# Designing a minibinder against a cobalt-precorrin-6B methyltransferase

How do you cover a surface where greasy side chains sit among positive charges and exposed backbone? Nonpolar patches call for close packing, while any polar group buried along the way needs a partner to replace its water. That is the problem at this site on bacterial cobalt-precorrin-6B C(15)-methyltransferase (decarboxylating).

Our target: MKDELFLRGENVPMTKEAVRALALSKLELHRASHLIDVGAGTGSVSIEAALQFPSLQVTAIERNPAALRLLDENRQRFACGNIDILPGEAPMTITGKADAVFMGGSGGHLTALIDWAMGHLHPGGRLVMTFILQENLHSALAHLAHIGACRMDCVQLQLSSLTPLGAGHYFKPNNPVFVIACQKEENHVRDI

Our starting binder, 84 residues long: SSDDEEAQNAALVIILVRMQLAMSSIILSPQLSDAESKARAEALLDFTRRLIASGKYTEERNARLKDSLRDLQDDWAIYEMEKQ

Folding the sequences together gives this model.
């Protein structure tokens, strides 16, 4: 979905189209019944997931009042009845487990947040995170390795968009983004 | 003339690209304190707003400046969230 389709605010950052598309692909939602979107912001990830997978239940967690207004307005704009907006901040108590968790723009207490996300995933569930700072990327990779997350994947997405100006064009650079994907260990004790 | 339009567009492209790269430099510089990074980011955002408010640019050129301002605002907001 184009970024322009969403209502946006000055202090409510949005996961941009290319990063959002890659993140949604890495979440493997075609097999999922439940997605948790941590720090949903404008709701762009939640909404694109909900529209692509009408049977998917989405829990969108957001604490910022301005972001909550935009999330609700965007949800109504796209008629996404399968999105449940949960005001709050992870780590927090939620009902049930998910097949996928997305976290974008995560701040302090990253190890506690990863542990919380893993605790809310079914075995074989997918975790996708995005970062712009290498320090946070390093901490996330180290912690995921420590707790035995499997099927680790990390890319740095660098994008320049062909942008018209007059009779010509230029490539507008975006800030690079790290995308981490991994999986919660499956229950292999019963495979025998 | 069309030559003057092309020269003005080329000059604006340099400004648009340099603004995006300047924000990345502020965000990724390990030598800046939080106060220095904030002061430079605020100065960059204010500079972009003054270009838009100048009345110097066509509607199309102002649309490009407004797009850049939004991206700079988003990049800075993401940085602040990750820095916490």
């Amino acid at each position: 979905m184009k970024d322009e389709l969403f209502l946006r605010g000055e202090n409510v950052p949005m996961t941009k189209e290319a990063v959002r598309a890659l993140a949604l692909s890495k979440l493997e939602l075609h097999r999922a019944s439940h997605l948790i979107d941590v720090g949903a912001g404008t709701g762009s990830v939640s909404i694109e997931a909900a529209l692509q997978f009408p049977s998917l239940q989405v829990t969108a967690i957001e604490r910022n009042p301005a972001a909550l207004r935009l999330l609700d307005e965007n949800r109504q704009r796209f008629a996404c009845g399968n999105i449940d907006i949960l005001p709050g901040e992870a780590p927090m108590t939620i009902t049930g487990k998910a097949d996928a968790v997305f976290m974008g723009g995560s701040g302090g207490h990253l190890t506690a947040l990863i542990d919380w996300a893993m605790g809310h995933l079914h075995p074989g569930g997918r975790l996708v995170m995005t970062f712009i700072l290498q320090e946070n990327l390093h901490s996330a990779l180290a912690h995921l390795a420590h707790i035995g997350a499997c099927r680790m994947d990390c890319v740095q997405l660098q994008l320049s968009s062909l942008t018209p100006l007059g009779a010509g064009h230029y490539f507008k650079p975006n800030n690079p983004v790290f995308v981490i994907a991994c999986q919660k260990e499956e229950n292999h004790v019963r495979d025998i | 003339s069309s030559d003057d339009e092309e020269a003005q567009n080329a000059a604006l492209v340099i400004i648009l690209v340099r603004m995006q790269l300047a924000m990345s430099s502020i965000i990724l510089s390990p030598q800046l304190s939080d106060a220095e990074s904030k002061a430079r980011a605020e100065a960059l955002l204010d500079f972009t707003r003054r270009l838009i408010a100048s009345g110097k640019y066509t509607e199309e050129r102002n649309a490009r400046l407004k797009d850049s301002l939004r991206d700079l605002q988003d990049d800075w907001a993401i940085y602040e969230m990750e820095k916490q």

Nothing here has been assayed; the structures and all effects on binding are a model's predictions.

The binder meets the target mainly through helices 1 and 3. Each mutant changes the binder and is compared with the incumbent, the best design so far.

## Leu21 to Ala, Glu82 to Asp

This pair is predicted to be strongly deleterious. In the incumbent, Leu21 of helix 1 rests on target Pro173. Glu82 of helix 3 packs against target Gly105, Phe131, Ile132 and Leu133, hydrogen bonding to Asn136 and the backbone of Ile132 and Leu133. Both shortened side chains may fall short of their partners, but the mutant has no reliable pose to inspect.

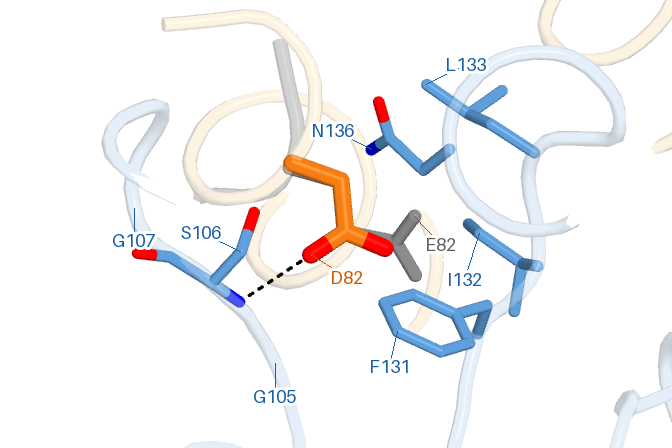
Glu82 to Asp near target Phe131, Ile132, Leu133 and Asn136, with the old side chain gray, the new one orange and target residues blue. In every panel, a dashed line is a polar contact in that particular model; the description keeps to bonds found in a majority of the models.

## Glu5 to Asp, Thr48 to Val

Predicted binding is essentially unchanged. Neither position, in helices 1 and 2 respectively, holds a lasting target contact before or after.

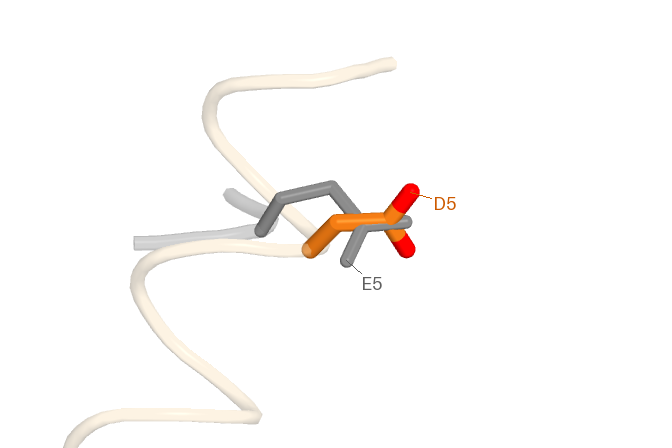
Glu5 to Asp, with no target residue near enough to draw.

## Asp71 to Asn, Glu82 to Val

Predicted affinity decreases sharply. Asp71 in helix 3 forms salt bridges with target Lys16 and Lys172, which uncharged asparagine cannot do, and valine has no side-chain hydrogen bonds to offer at 82. Either loss could matter, and the mutant's placement is uncertain.

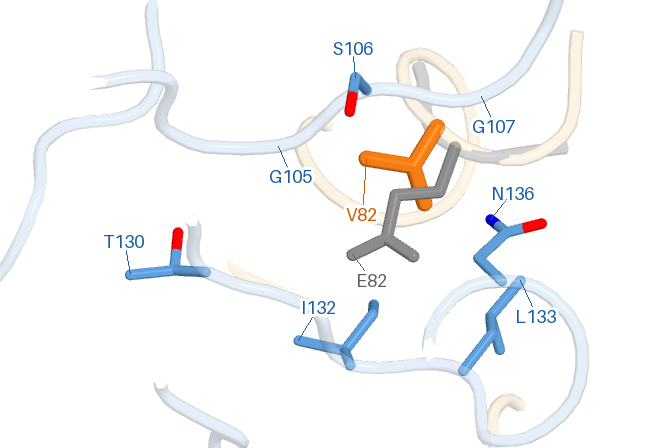
Glu82 to Val near target Gly105, Ile132, Leu133 and Asn136.

## Arg70 to Asn, Glu82 to Asp

Predicted binding is much weaker, with no dependable pose. Arg70 in helix 3 lies against target Arg8, so asparagine should relieve a repulsion. Any relief is apparently outweighed, perhaps by the shorter acid at 82.

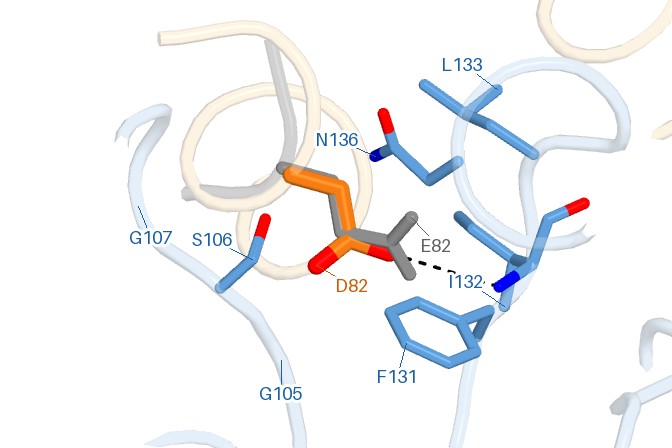
Glu82 to Asp beside target Gly105, Phe131, Ile132 and Leu133.

## Gln73 to Phe, Ala77 to Ser

These helix 3 mutations bring a large decrease in predicted affinity. Gln73 hydrogen bonds to target Glu10, whereas phenylalanine only packs on target Asn11. Ser77 stays against target Pro13, but binder Met81 loses that proline and binder Gln84 loses its backbone bond to target Gly108. The disturbance seems to travel along the helix.

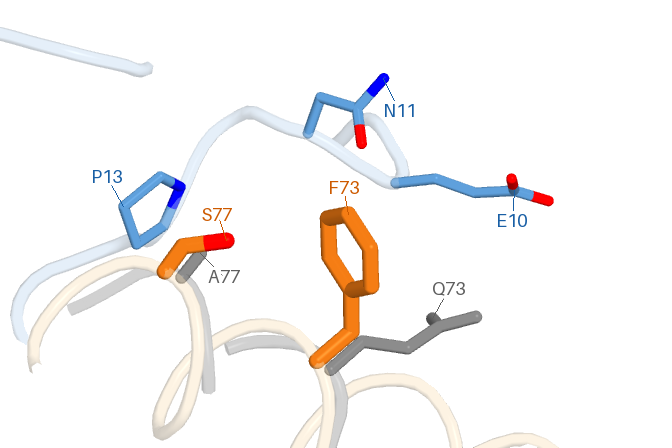
Gln73 to Phe and Ala77 to Ser with target Glu10, Asn11 and Pro13.

## Arg49 to Phe, Glu82 to Arg

The combination is predicted to be severely deleterious. Arg49 in helix 2 only grazes target Glu10, so suspicion falls on 82, where arginine brings a bulky donor to backbone groups that suit an acceptor. No trustworthy pose emerges to check this.

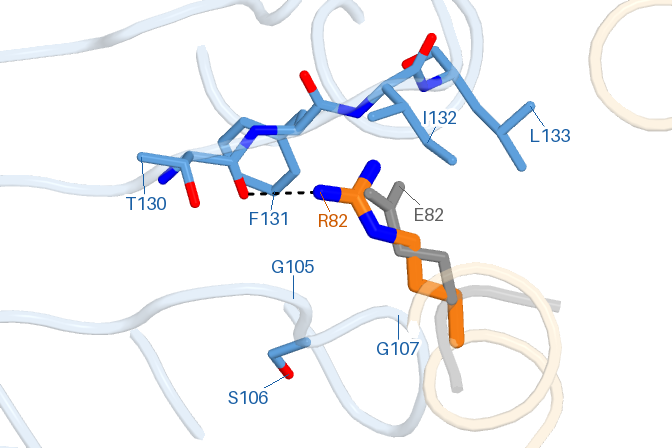
Glu82 to Arg near target Gly105, Phe131, Ile132 and Leu133.

## Asp67 to Trp, Gln84 to Asn

This mutant is predicted to be neutral. Asp67 in helix 3 hardly reaches target Lys172, while tryptophan packs on target Asp3, Glu4 and Arg8, and binder Asp71 and Asp74 gain salt bridges. At the binder's tip, Asn84 gives up the backbone bond to target Gly108. Gains and losses may cancel.

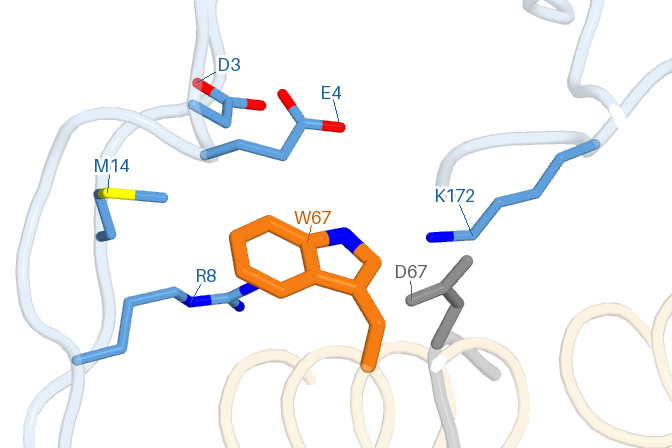
Asp67 to Trp with target Asp3, Glu4, Arg8 and Lys172.

## Leu28 to Ala, Glu82 to Ser

Here predicted binding is weaker. Leu28 in helix 1 has only glancing contacts to lose. Ser82 still touches target Leu133 and bonds to Asn136 through its own backbone, but the glutamate's side-chain hydrogen bonds vanish, a plausible cause. Binder Arg64 and Gln84 also lose their holds.

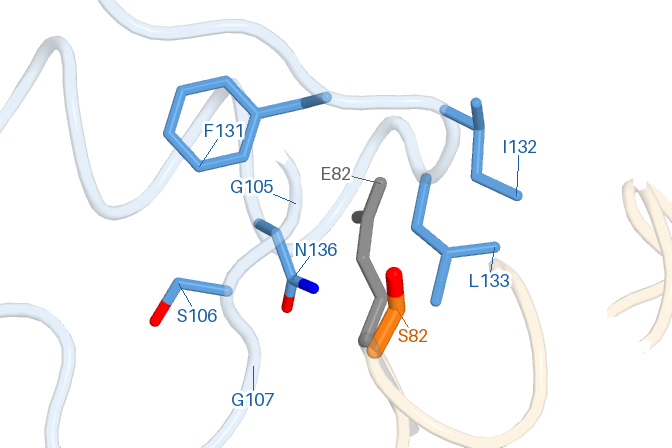
Glu82 to Ser near target Phe131, Ile132, Leu133 and Asn136.

## Val13 to Ile, Asp71 to Trp

Predicted affinity decreases. Ile13 in helix 1 keeps target Tyr170 and adds Leu165, but Trp71 merely packs against target Lys16, Lys172 and Asn174. Extra nonpolar contact apparently cannot repay the lost salt bridges.

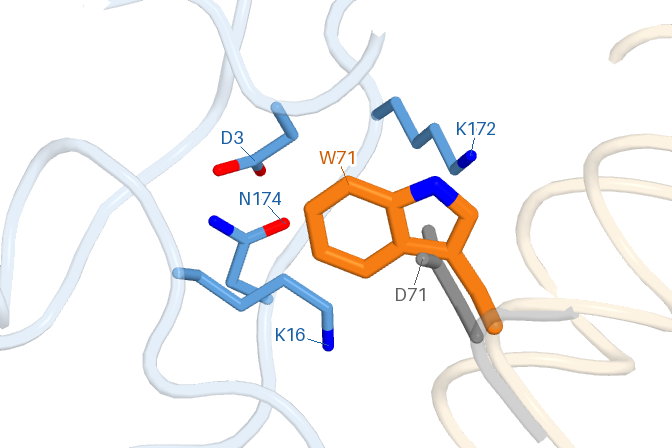
Asp71 to Trp among target Lys16, Lys172 and Asn174.

## Arg70 to Glu, Asp71 to Glu

The mutant is predicted to be deleterious. Glu70 turns the repulsion with target Arg8 into a salt bridge, yet Glu71 keeps only target Lys16, dropping Lys172, and binder Arg64 slips off target Thr163. The position of a charge may matter as much as its sign.

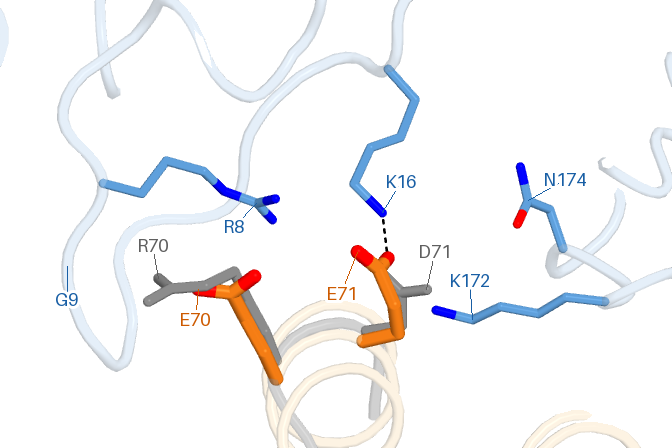
Arg70 to Glu and Asp71 to Glu with target Arg8, Lys16 and Lys172.

## Asn9 to His, Leu28 to Ile

Predicted affinity holds about level. His9 in helix 1 keeps target Leu165, adds Gly168 and His169, and hydrogen bonds to the His169 backbone. Ile28 makes no stable contact. Binder Arg64 loses its bond to the target's Pro164 backbone, possibly offsetting the gain.

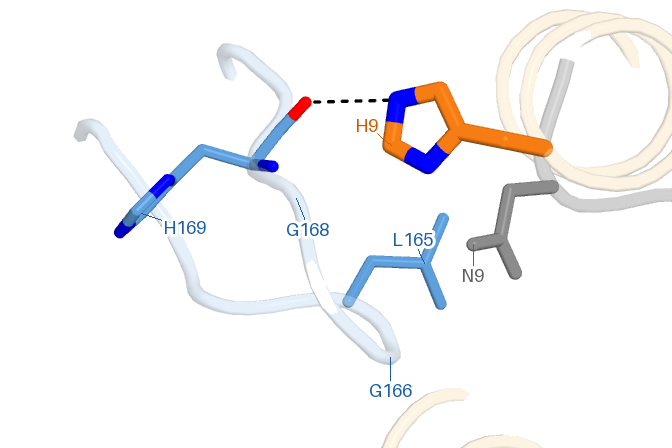
Asn9 to His beside target Leu165, Gly168 and His169.

## Pro30 to Lys, Ala77 to Thr

Predicted binding is stronger, and this mutant becomes the incumbent. Loop position 30 has no persistent target contact either way, and Thr77 sits on target Pro13 as alanine did, so the contacts leave the gain unexplained. Threonine's methyl, which serine lacks, might fit the proline more snugly, but neither mutation is tested alone.

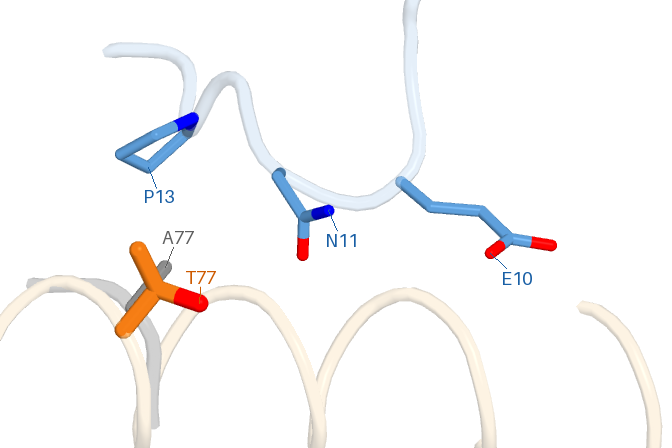
Ala77 to Thr near target Glu10, Asn11 and Pro13.

## Ser24 to Thr, Leu28 to Glu

Predicted affinity increases, so both helix 1 mutations join Lys30 and Thr77 in a new incumbent. Thr24 keeps serine's hydrogen bond to target Asn175 and adds packing on Pro176, while binder Ile27 settles against target Ile132. Glu28 only brushes target Gln156 and Pro176. The added methyl at 24 is an attractive explanation, though either mutation could contribute.

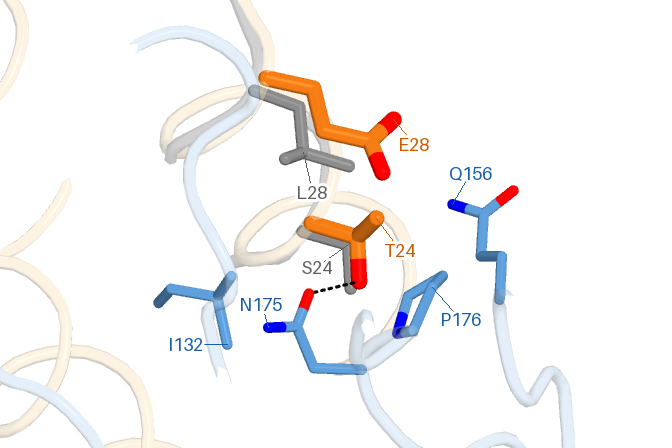
Ser24 to Thr and Leu28 to Glu with target Ile132, Gln156, Asn175 and Pro176.

## Gln20 to Lys, Glu82 to Arg

Predicted binding is far weaker, and no convincing pose results. Gln20 in helix 1 packs on target Pro173, so lysine would put positive charge near an already basic stretch. Arginine at 82 again removes the carboxylate, the likely shared problem.

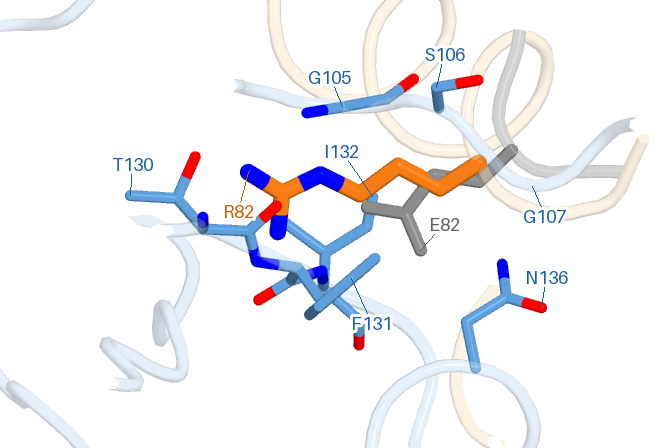
Glu82 to Arg, overlaid on the earlier design's pose, near target Gly105, Phe131, Ile132 and Asn136.

## Arg64 to His, Ile78 to Gln

Together these helix 3 mutations are predicted to be neutral. His64 retains the bond to the target's Pro164 backbone, packs on Leu165 and Tyr170, and hydrogen bonds to that tyrosine. Gln78 keeps target Ile132 but trades Pro13 packing for a bond to the Gly105 backbone. The new bonds may only repay the cost of shedding water.

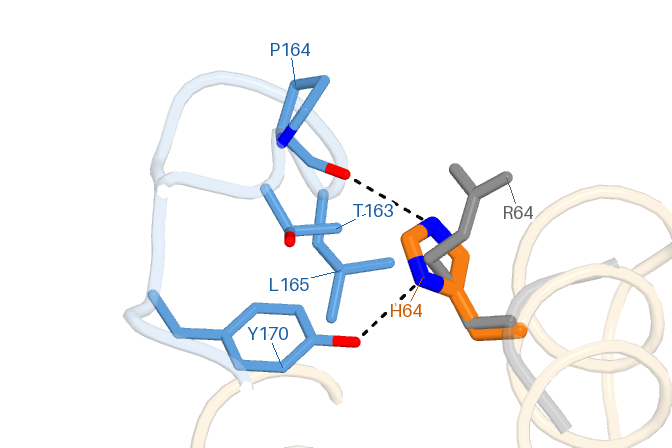
Arg64 to His with target Pro164, Leu165 and Tyr170.

## Leu12 to Arg, Arg61 to Asn

We see a decrease in predicted affinity. Both positions, in helices 1 and 3, only skim target Leu165 before and after. Around them, binder Asn9 and Glu60 lose that leucine while binder Leu16 and Arg64 pick it up. The reshuffled packing may be poorer, but the cause is unclear.

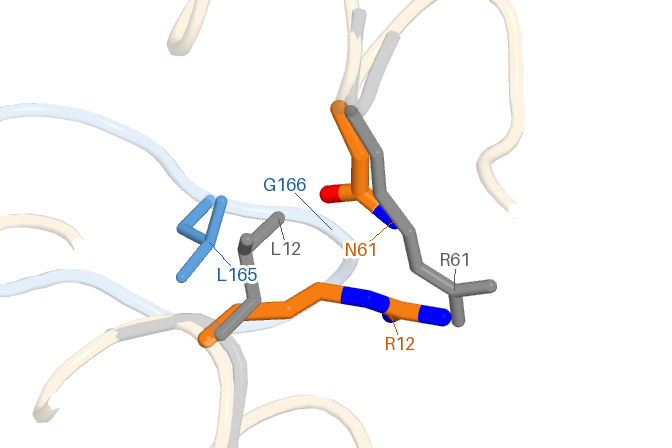
Leu12 to Arg and Arg61 to Asn near target Leu165 and Gly166.

## Asp74 to Glu, Glu82 to Gln

This pair is predicted to be deleterious. Glu74 in helix 3 preserves the salt bridge to target Arg8, the Pro13 packing and the bond to the Met14 backbone. Gln82 still bonds to the target's Ile132 and Leu133 backbone, but loses its side-chain bond to Asn136 and some packing. An amide seems an imperfect substitute for the carboxylate.

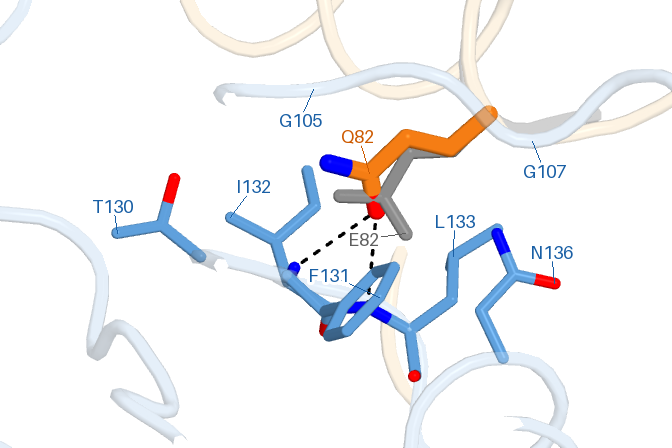
Glu82 to Gln among target Phe131, Ile132, Leu133 and Asn136.

## What this target wants from a binder

The best design carries Ser24 to Thr, Leu28 to Glu, Pro30 to Lys and Ala77 to Thr. Its predicted binding is much stronger than the starting design's, and in its confidently modelled interface Lys30 hydrogen bonds to target Gln134.

Its sequence: SSDDEEAQNAALVIILVRMQLAMTSIIESKQLSDAESKARAEALLDFTRRLIASGKYTEERNARLKDSLRDLQDDWTIYEMEKQ

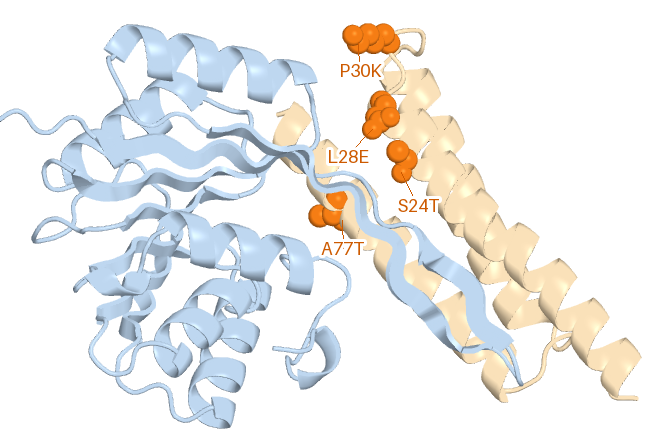
The final complex, with the target pale blue, the binder pale orange and side chains changed from the start as orange spheres.

Above all, the predictions favor glutamate at binder position 82, reaching the target's Ile132 and Leu133 backbone and Asn136. Every mutant replacing it has weaker predicted binding, although each carries a second mutation. They also favor aspartate at 71, between target Lys16 and Lys172, and retain an acid at 74 facing target Arg8.

Around these charges, the favored design lays nonpolar Val13, Leu16, Val17 and Leu21 over target Tyr170 and Pro173, and Ile78 and Met81 over target Pro13. Threonine suits 24, where it both hydrogen bonds and packs, and 77, against Pro13.

The predictions argue against shortening, neutralizing or reversing the acid at 82, enlarging the residue at 71, or pairing an aromatic at 73 with serine at 77. They favor modest additions of packing that leave the polar anchors in place.